# Designing a minibinder against a bacterial DNA repair methyltransferase

The target is a bacterial methylated-DNA--[protein]-cysteine S-methyltransferase, possibly one domain of it: MKNLSFYEKVFSMVKKIPKGKVTSYGRVASLLGHPRAARAVGYALSSLKKENETQIPWQRVINSKGKISFKGDTFRANLQRKLLEKEGIVFNHDGQIDFKRFGWP

The starting design is a minibinder of 79 residues: DDVLDEVFELFEELEEELDDDNEEAHKLMAEFFHALSRIEEESSEETKKKLVKLAKKLIKFFSEEHMEAFMRLLERLLA

A model of the two together, with the target as the first chain:
Amino acid sequence: MKNLSFYEKVFSMVKKIPKGKVTSYGRVASLLGHPRAARAVGYALSSLKKENETQIPWQRVINSKGKISFKGDTFRANLQRKLLEKEGIVFNHDGQIDFKRFGWP
Amino acid sequence: DDVLDEVFELFEELEEELDDDNEEAHKLMAEFFHALSRIEEESSEETKKKLVKLAKKLIKFFSEEHMEAFMRLLERLLA
Repeated sequence: MKNLSFYEKVFSMVKKIPKGKVTSYGRVASLLGHPRAARAVGYALSSLKKENETQIPWQRVINSKGKISFKGDTFRANLQRKLLEKEGIVFNHDGQIDFKRFGWP
Repeated sequence: DDVLDEVFELFEELEEELDDDNEEAHKLMAEFFHALSRIEEESSEETKKKLVKLAKKLIKFFSEEHMEAFMRLLERLLA
């Protein structure tokens, strides 16, 4: 049986994030034993195809400042905000999520 | 494993040297990681050729020192 790829490990870890909670790319990387892989976690989540987006809660991963990362994709950033708001996540006026209130683990 | 961590470290160093708006380099790095993930799942000659092709495109963004490190890592990945 094959070992899981790095991307598969990312997806498996992200599935563990509860509804209404968020974590950071760096936190996912650290939990996987690769603390310097925060950007690679981002690449993995950006690679999700539309049919898989409902199965992997990619929206629950944000940057370490508590903000949605904008990388020139306004549509995806707006979708992420809407999905998180549906889960009960609250953004302050600066667009930040309070990790003390909503952070996972 | 050791090789994967070295790839992460090298690419983090590369990103520190790139302009934030170098879309070509960032796209190629994302494609490289996609191909690398395919190698981890299925190590075929087709997948290896794609990884090499992407690596050749990425070389122009590396310093001479980083290029040498990258080529050594690529050899270990494809071994």

The site consists of target residues F6, Y7, E8, R39, A40, Y43, S46 and S47 in helices, and S5, G33, H34, R36 and A37 in loops. Helix 1 of the binder faces F6, H34 and the stretch from R36 to A40, while helix 2 runs past Y43, Y7 and S5. All structures and outcomes here are computed rather than measured, so every verdict on binding is a prediction.

Each mutant is built on the running best, initially the starting design, and compared with it. Changes always refer to binder residues.

## Helix 1 against the loop at target H34

The mutant D5->I/E12->D is far less likely to bind, by the model. In the starting design, D5 hydrogen-bonds to target H34 and E12 forms a salt bridge with target R36. Isoleucine cannot make that hydrogen bond, and aspartate shortens the reach toward the arginine. No reliable complex emerges, and the two changes cannot be judged separately.

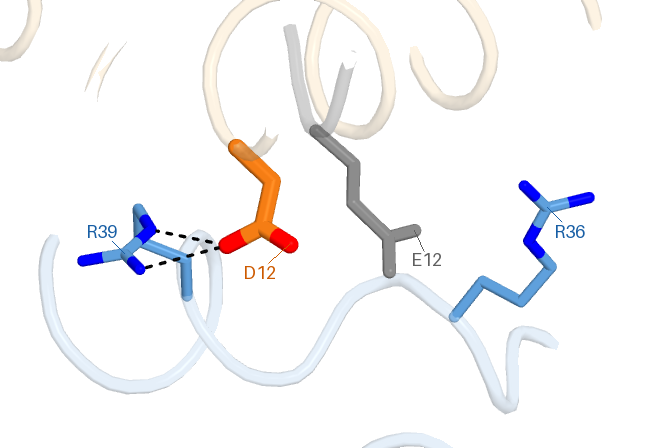
The E12->D change beside target R36 and R39, with the old side chain gray, the new one orange and target residues blue. Here and below, any dashes link polar atoms that lie close in one sampled model; the text follows the consensus of the predictions, so the two can differ.

F8->I is predicted to be very damaging. The binder's F8 lies against target F6, H34, A37 and A40, and without it the model cannot place the binder with confidence. Isoleucine is also hydrophobic, but its short, branched shape probably cannot cover the same surface as a flat ring.

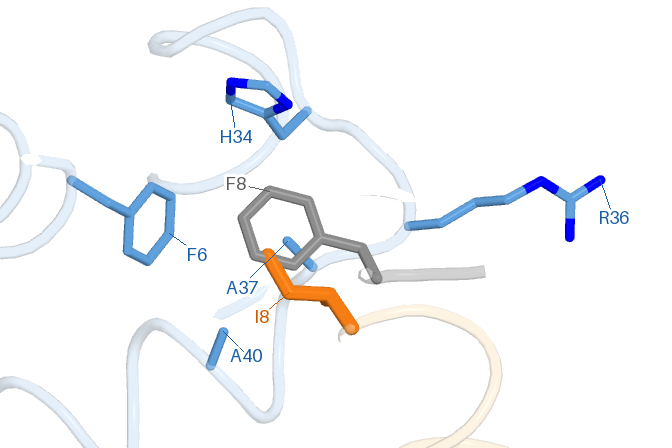
F8->I among target F6, H34, R36, A37 and A40.

## Position 30 beside target Y43

The calculation strongly disfavors A30->W. The small alanine rests on target Y43, whereas the tryptophan mutant has no dependable binding mode. A broad, rigid indole may be too bulky to fit beside the tyrosine.

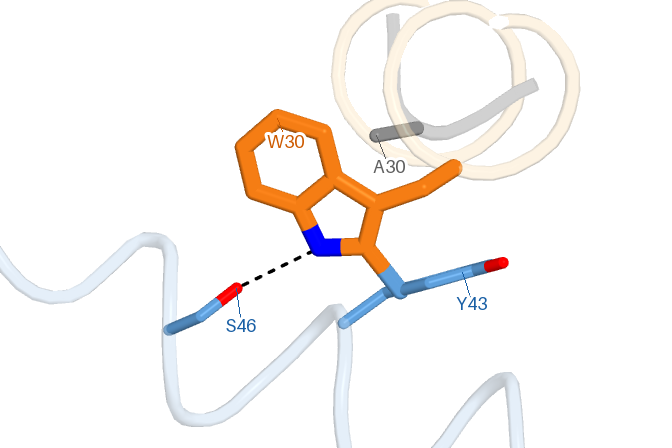
A30->W with target Y43 and S46.

## Position 5 beside target H34

D5->E makes binding much less likely, by the model. The charge is preserved and the side chain grows by just one methylene, yet the predicted arrangement becomes uncertain. The hydrogen bond to target H34 may depend on aspartate's exact length.

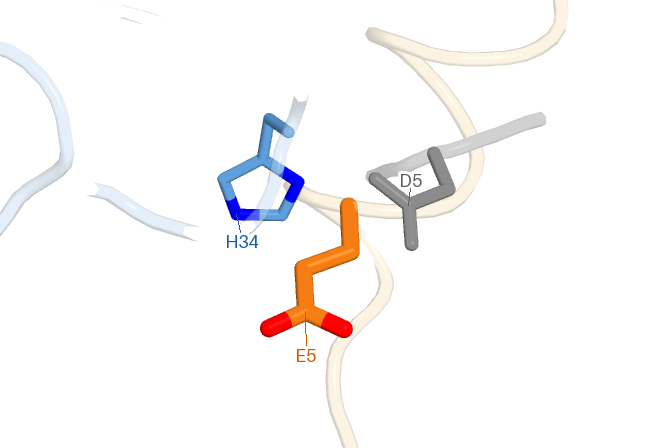
D5->E next to target H34.

## Helix 2 along target S5, Y7 and Y43

F33->L/S37->T is predicted to be highly damaging. In the running best, F33 touches target Y7, A40 and Y43, and S37 hydrogen-bonds to target S5 while resting on Y7. The mutant gives no trustworthy complex. Losing the ring or adding a branch at position 37 could each disturb the fit.

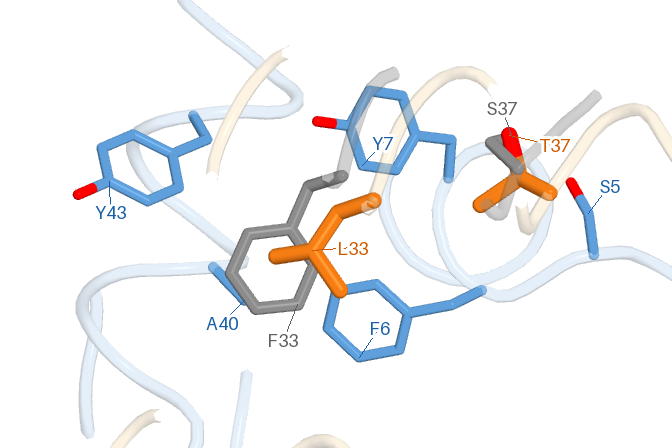
F33->L/S37->T with target S5, F6, Y7, A40 and Y43.

S37->D is predicted to be tolerated, with about the same result as serine, so the running best stays. Aspartate keeps the contacts with target S5 and Y7 and adds hydrogen bonds to the backbone of F6 and Y7. A carboxylate suits exposed backbone NH groups near the start of a helix. However, binder E41 loses its packing on target S5 and E8, which may cancel the gain.

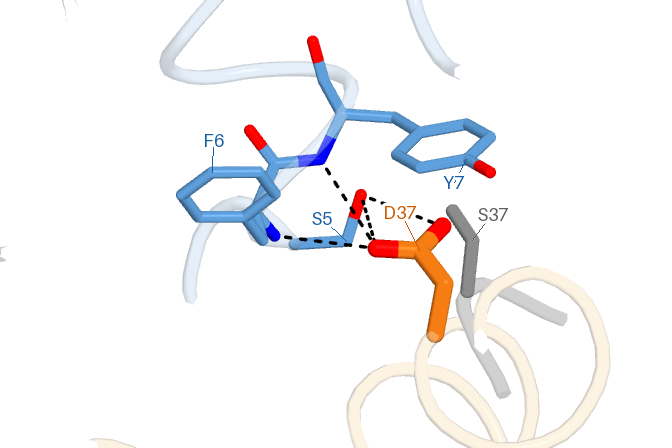
S37->D beside target S5, F6 and Y7.

S37->K is heavily disfavored by the calculation, and the binder finds no convincing placement. Serine and aspartate are both short and can accept hydrogen bonds. Lysine is long and its charged tip only donates them, which probably suits this spot poorly.

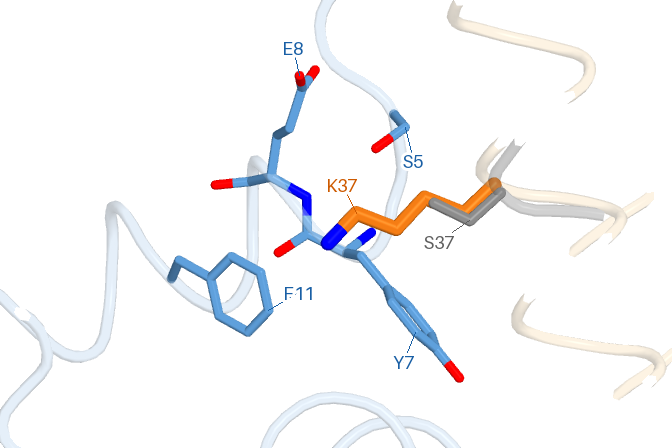
S37->K laid onto the earlier design's pose, with target S5, Y7, E8 and F11.

## Between target Y43 and S46

With A30->K the binder is more likely to bind, by the model, and this mutant becomes the running best. Lysine keeps alanine's contact with target Y43 and adds a hydrogen bond to target S46, while binder F8 gains contact with target R36. Unlike tryptophan, a slender, flexible chain can plausibly lie along the ring and carry its polar tip beyond it.

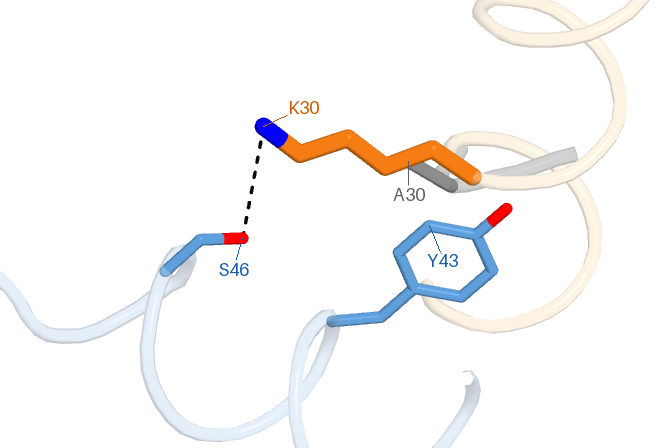
A30->K with target Y43 and S46.

K30->L is predicted to be damaging, so lysine stays. Leucine still touches target Y43, and binder M29 gains contact there, but the hydrogen bond to S46 and the contact of F8 with R36 disappear. Hydrophobic contact alone does not seem to replace lysine's reach and polar end.

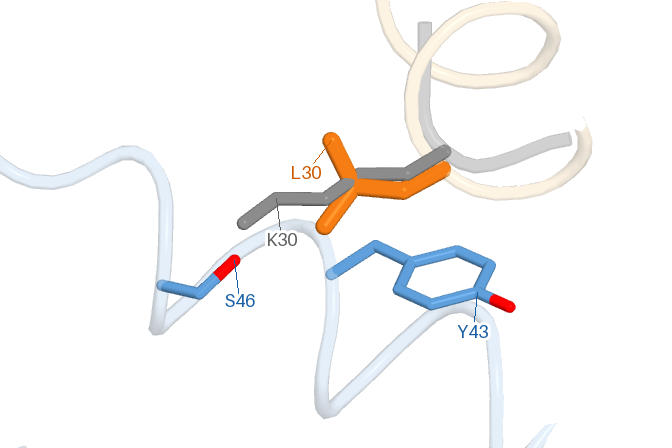
K30->L with target Y43 and S46.

## Around target R36 and A40

The calculation disfavors D5->Y/F33->M. Tyrosine trades the hydrogen bond to target H34 for packing on F6 and H34, and methionine keeps phenylalanine's contacts with target A40 and Y43. Binder F8 comes away from H34 and R36, and E12 loses its salt bridge to R36 while gaining contact with R39. Helix 1 appears to sit differently, though either change could be responsible.

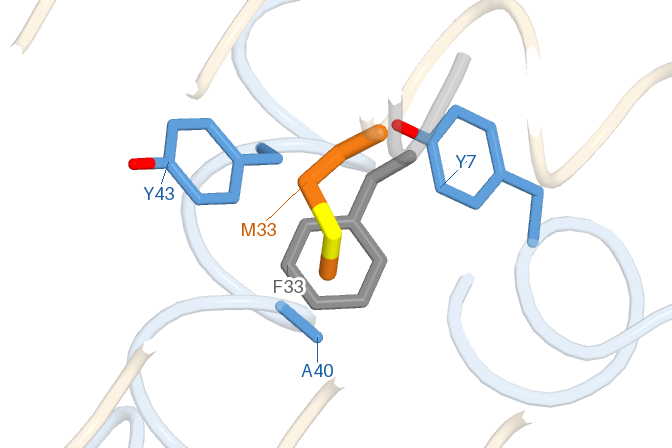
The F33->M change with target Y7, A40 and Y43.

E12->L leaves the binder far less likely to bind, by the model. Leucine cannot form glutamate's salt bridge with target R36, and no credible complex is predicted. A wholly nonpolar side chain is probably a poor neighbor for target R36 and R39.

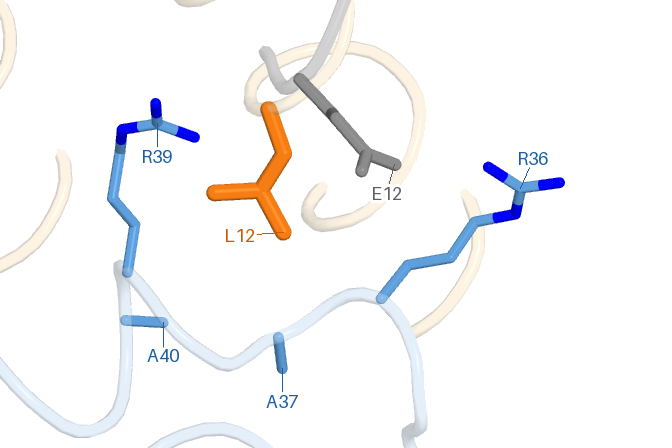
E12->L laid onto the earlier design's pose, with target R36, A37, R39 and A40.

## Position 34 beside target Y7

H34->D, at the binder's own histidine, is predicted to be advantageous and joins K30 in the running best. The histidine hydrogen-bonds to target Y7 and presses against Y7 and Y43. Aspartate gives up that packing but keeps the hydrogen bond and adds a backbone hydrogen bond to Y7. The smaller residue may let helix 2 settle more closely. K30 loses its hydrogen bond to target S46, so that bond appears dispensable in this setting.

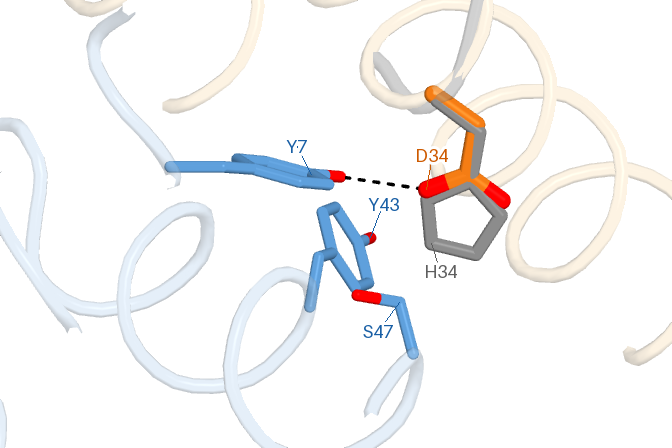
Binder H34->D with target Y7, Y43 and S47.

## The contacts with target R36 and Y43

E12->D, now on its own, is disfavored by the calculation. Glutamate forms a salt bridge with target R36, but aspartate only grazes the arginine, and binder F8 also loses contact with it. Since the charge is unchanged, the shorter reach is the likely cause.

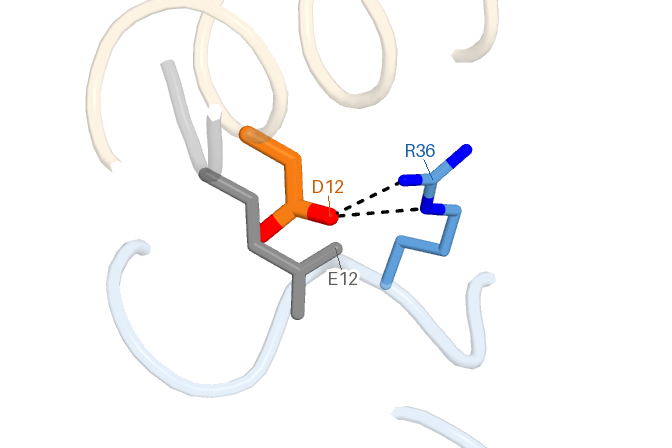
E12->D next to target R36.

The calculation favors E9->A/M29->Q, and both changes enter the running best. Alanine touches target R36 as glutamate did, and glutamine touches target Y43 as methionine did, so the contacts do not explain the gain. Alanine generally stabilizes helices and glutamine suits a partly exposed position, but neither change can be credited alone.

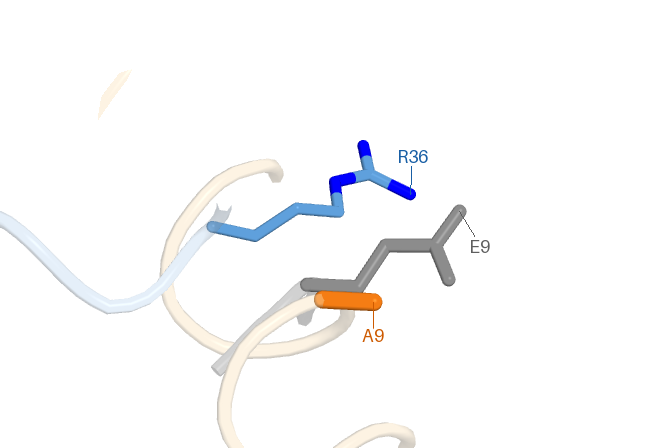
The E9->A change next to target R36.

L10->I/F33->M is predicted to be damaging. Position 10 has no lasting contact with the target as either residue. At position 33, methionine keeps target Y43 but touches Y7 in place of A40. The cost could come from that shift or from isoleucine altering the binder's own packing.

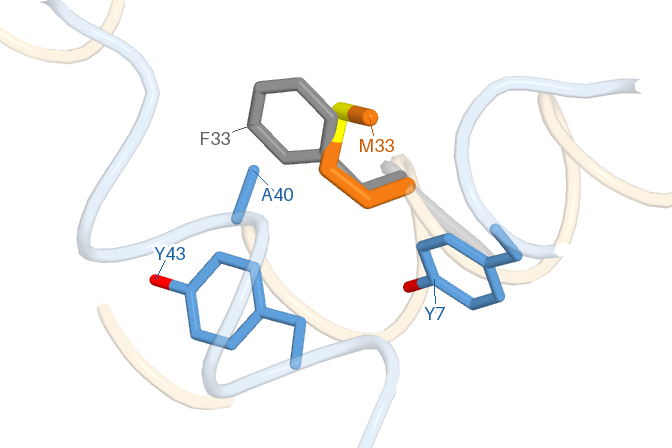
The F33->M change with target Y7, A40 and Y43.

## Helix 1 across target F6, H34 and R36

F8->V is less likely to bind, by the model. Valine retains target R36 and A37 but loses F6, H34 and A40. Binder L4 gains contact with target H34, while A9 loses R36. Valine seems too small to span the patch that the ring covers.

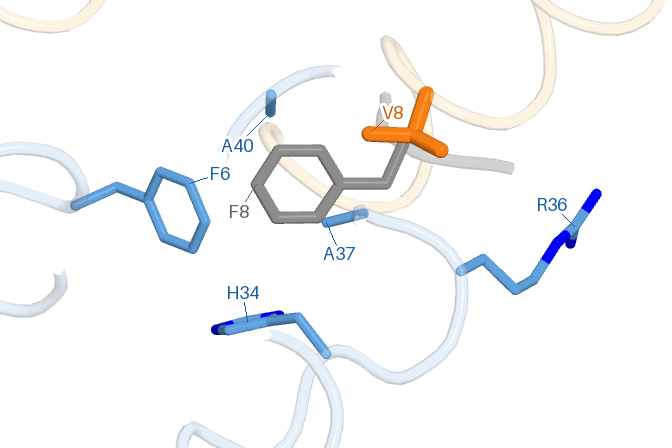
F8->V among target F6, H34, R36, A37 and A40.

E12->Q is predicted to be tolerated, with no clear gain, so glutamate stays. Glutamine loses the salt bridge but still lies against target R36. Taken with the aspartate and leucine mutants, this suggests that length and a polar end matter more here than charge.

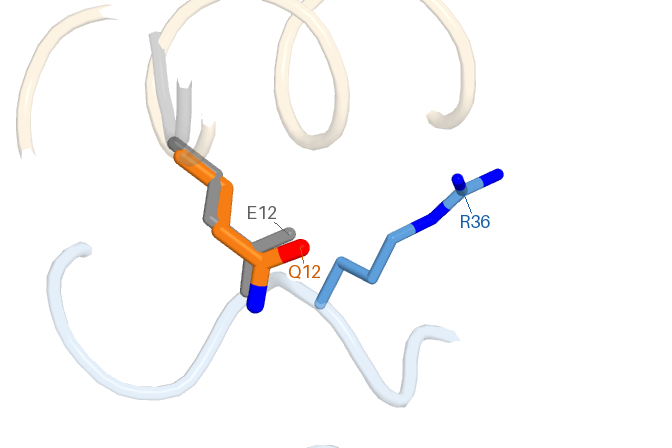
E12->Q next to target R36.

F8->M is strongly disfavored by the calculation. Of phenylalanine's partners, methionine keeps only target A37. Binder A9 also loses target R36, and D34 loses its backbone hydrogen bond to target Y7. With isoleucine and valine disfavored too, the ring seems to help seat both helices in a way that hydrophobicity alone does not.

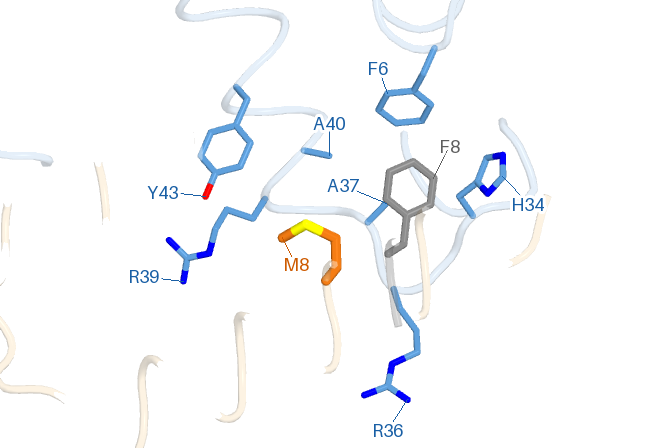
F8->M among target F6, H34, R36, A37, R39, A40 and Y43.

L4->Q is predicted to be severely damaging. Leucine only brushes target H34, and glutamine makes similarly faint contact with F6 and H34. These contacts do not account for so large an effect, though the leucine may support the binder's own fold.

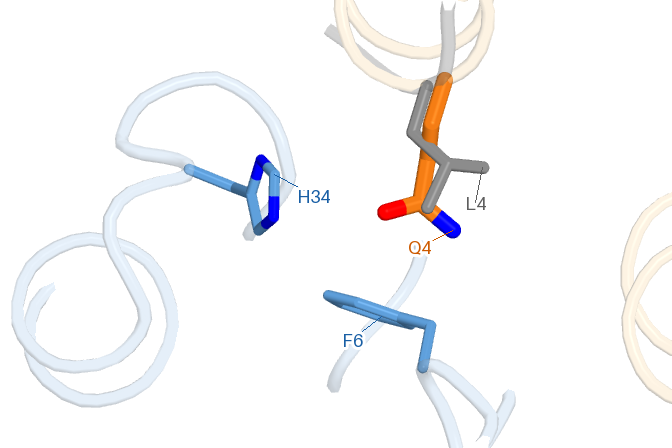
L4->Q near target F6 and H34.

## The whole interface

The best design overall carries E9->A/M29->Q/A30->K/H34->D. By the model, it is far more likely to bind than the starting design, and its interface is predicted with confidence.

Its sequence is: DDVLDEVFALFEELEEELDDDNEEAHKLQKEFFDALSRIEEESSEETKKKLVKLAKKLIKFFSEEHMEAFMRLLERLLA

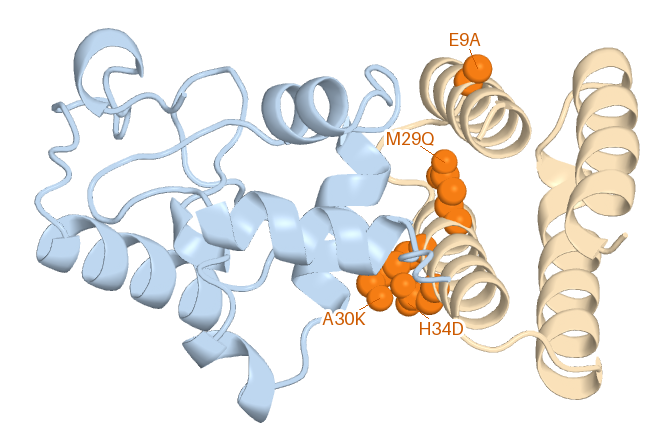
The final complex, with the target pale blue, the binder pale orange and the side chains that differ from the start as orange spheres.

On helix 1, the predictions favor phenylalanine at position 8, spanning target F6, H34, R36, A37 and A40. They favor aspartate at 5 for target H34, leucine at 4, and a long polar residue, glutamate or glutamine, at 12 against target R36. Binder E15 forms a salt bridge with target R39 but is never varied.

On helix 2, they favor lysine at 30 along target Y43, aspartate at 34 for target Y7, and a short hydrogen-bonding residue, serine or aspartate, at 37. Glutamine at 29 and alanine at 9 are supported only as a pair. F33 on target A40 and Y43 is a sensible residue to keep, although it is only ever replaced alongside another change. Binder E40 and E41 hydrogen-bond to the backbone of target F6 and to S5, respectively, and are untested, as is the cost of E41 lying near the like charge of target E8.

The predictions argue against aliphatic replacements at 8, a shortened or nonpolar side chain at 12, tryptophan or leucine at 30, lysine at 37, glutamate at 5 and glutamine at 4. At this site they often favor the right length and shape over simply preserving charge or hydrophobicity.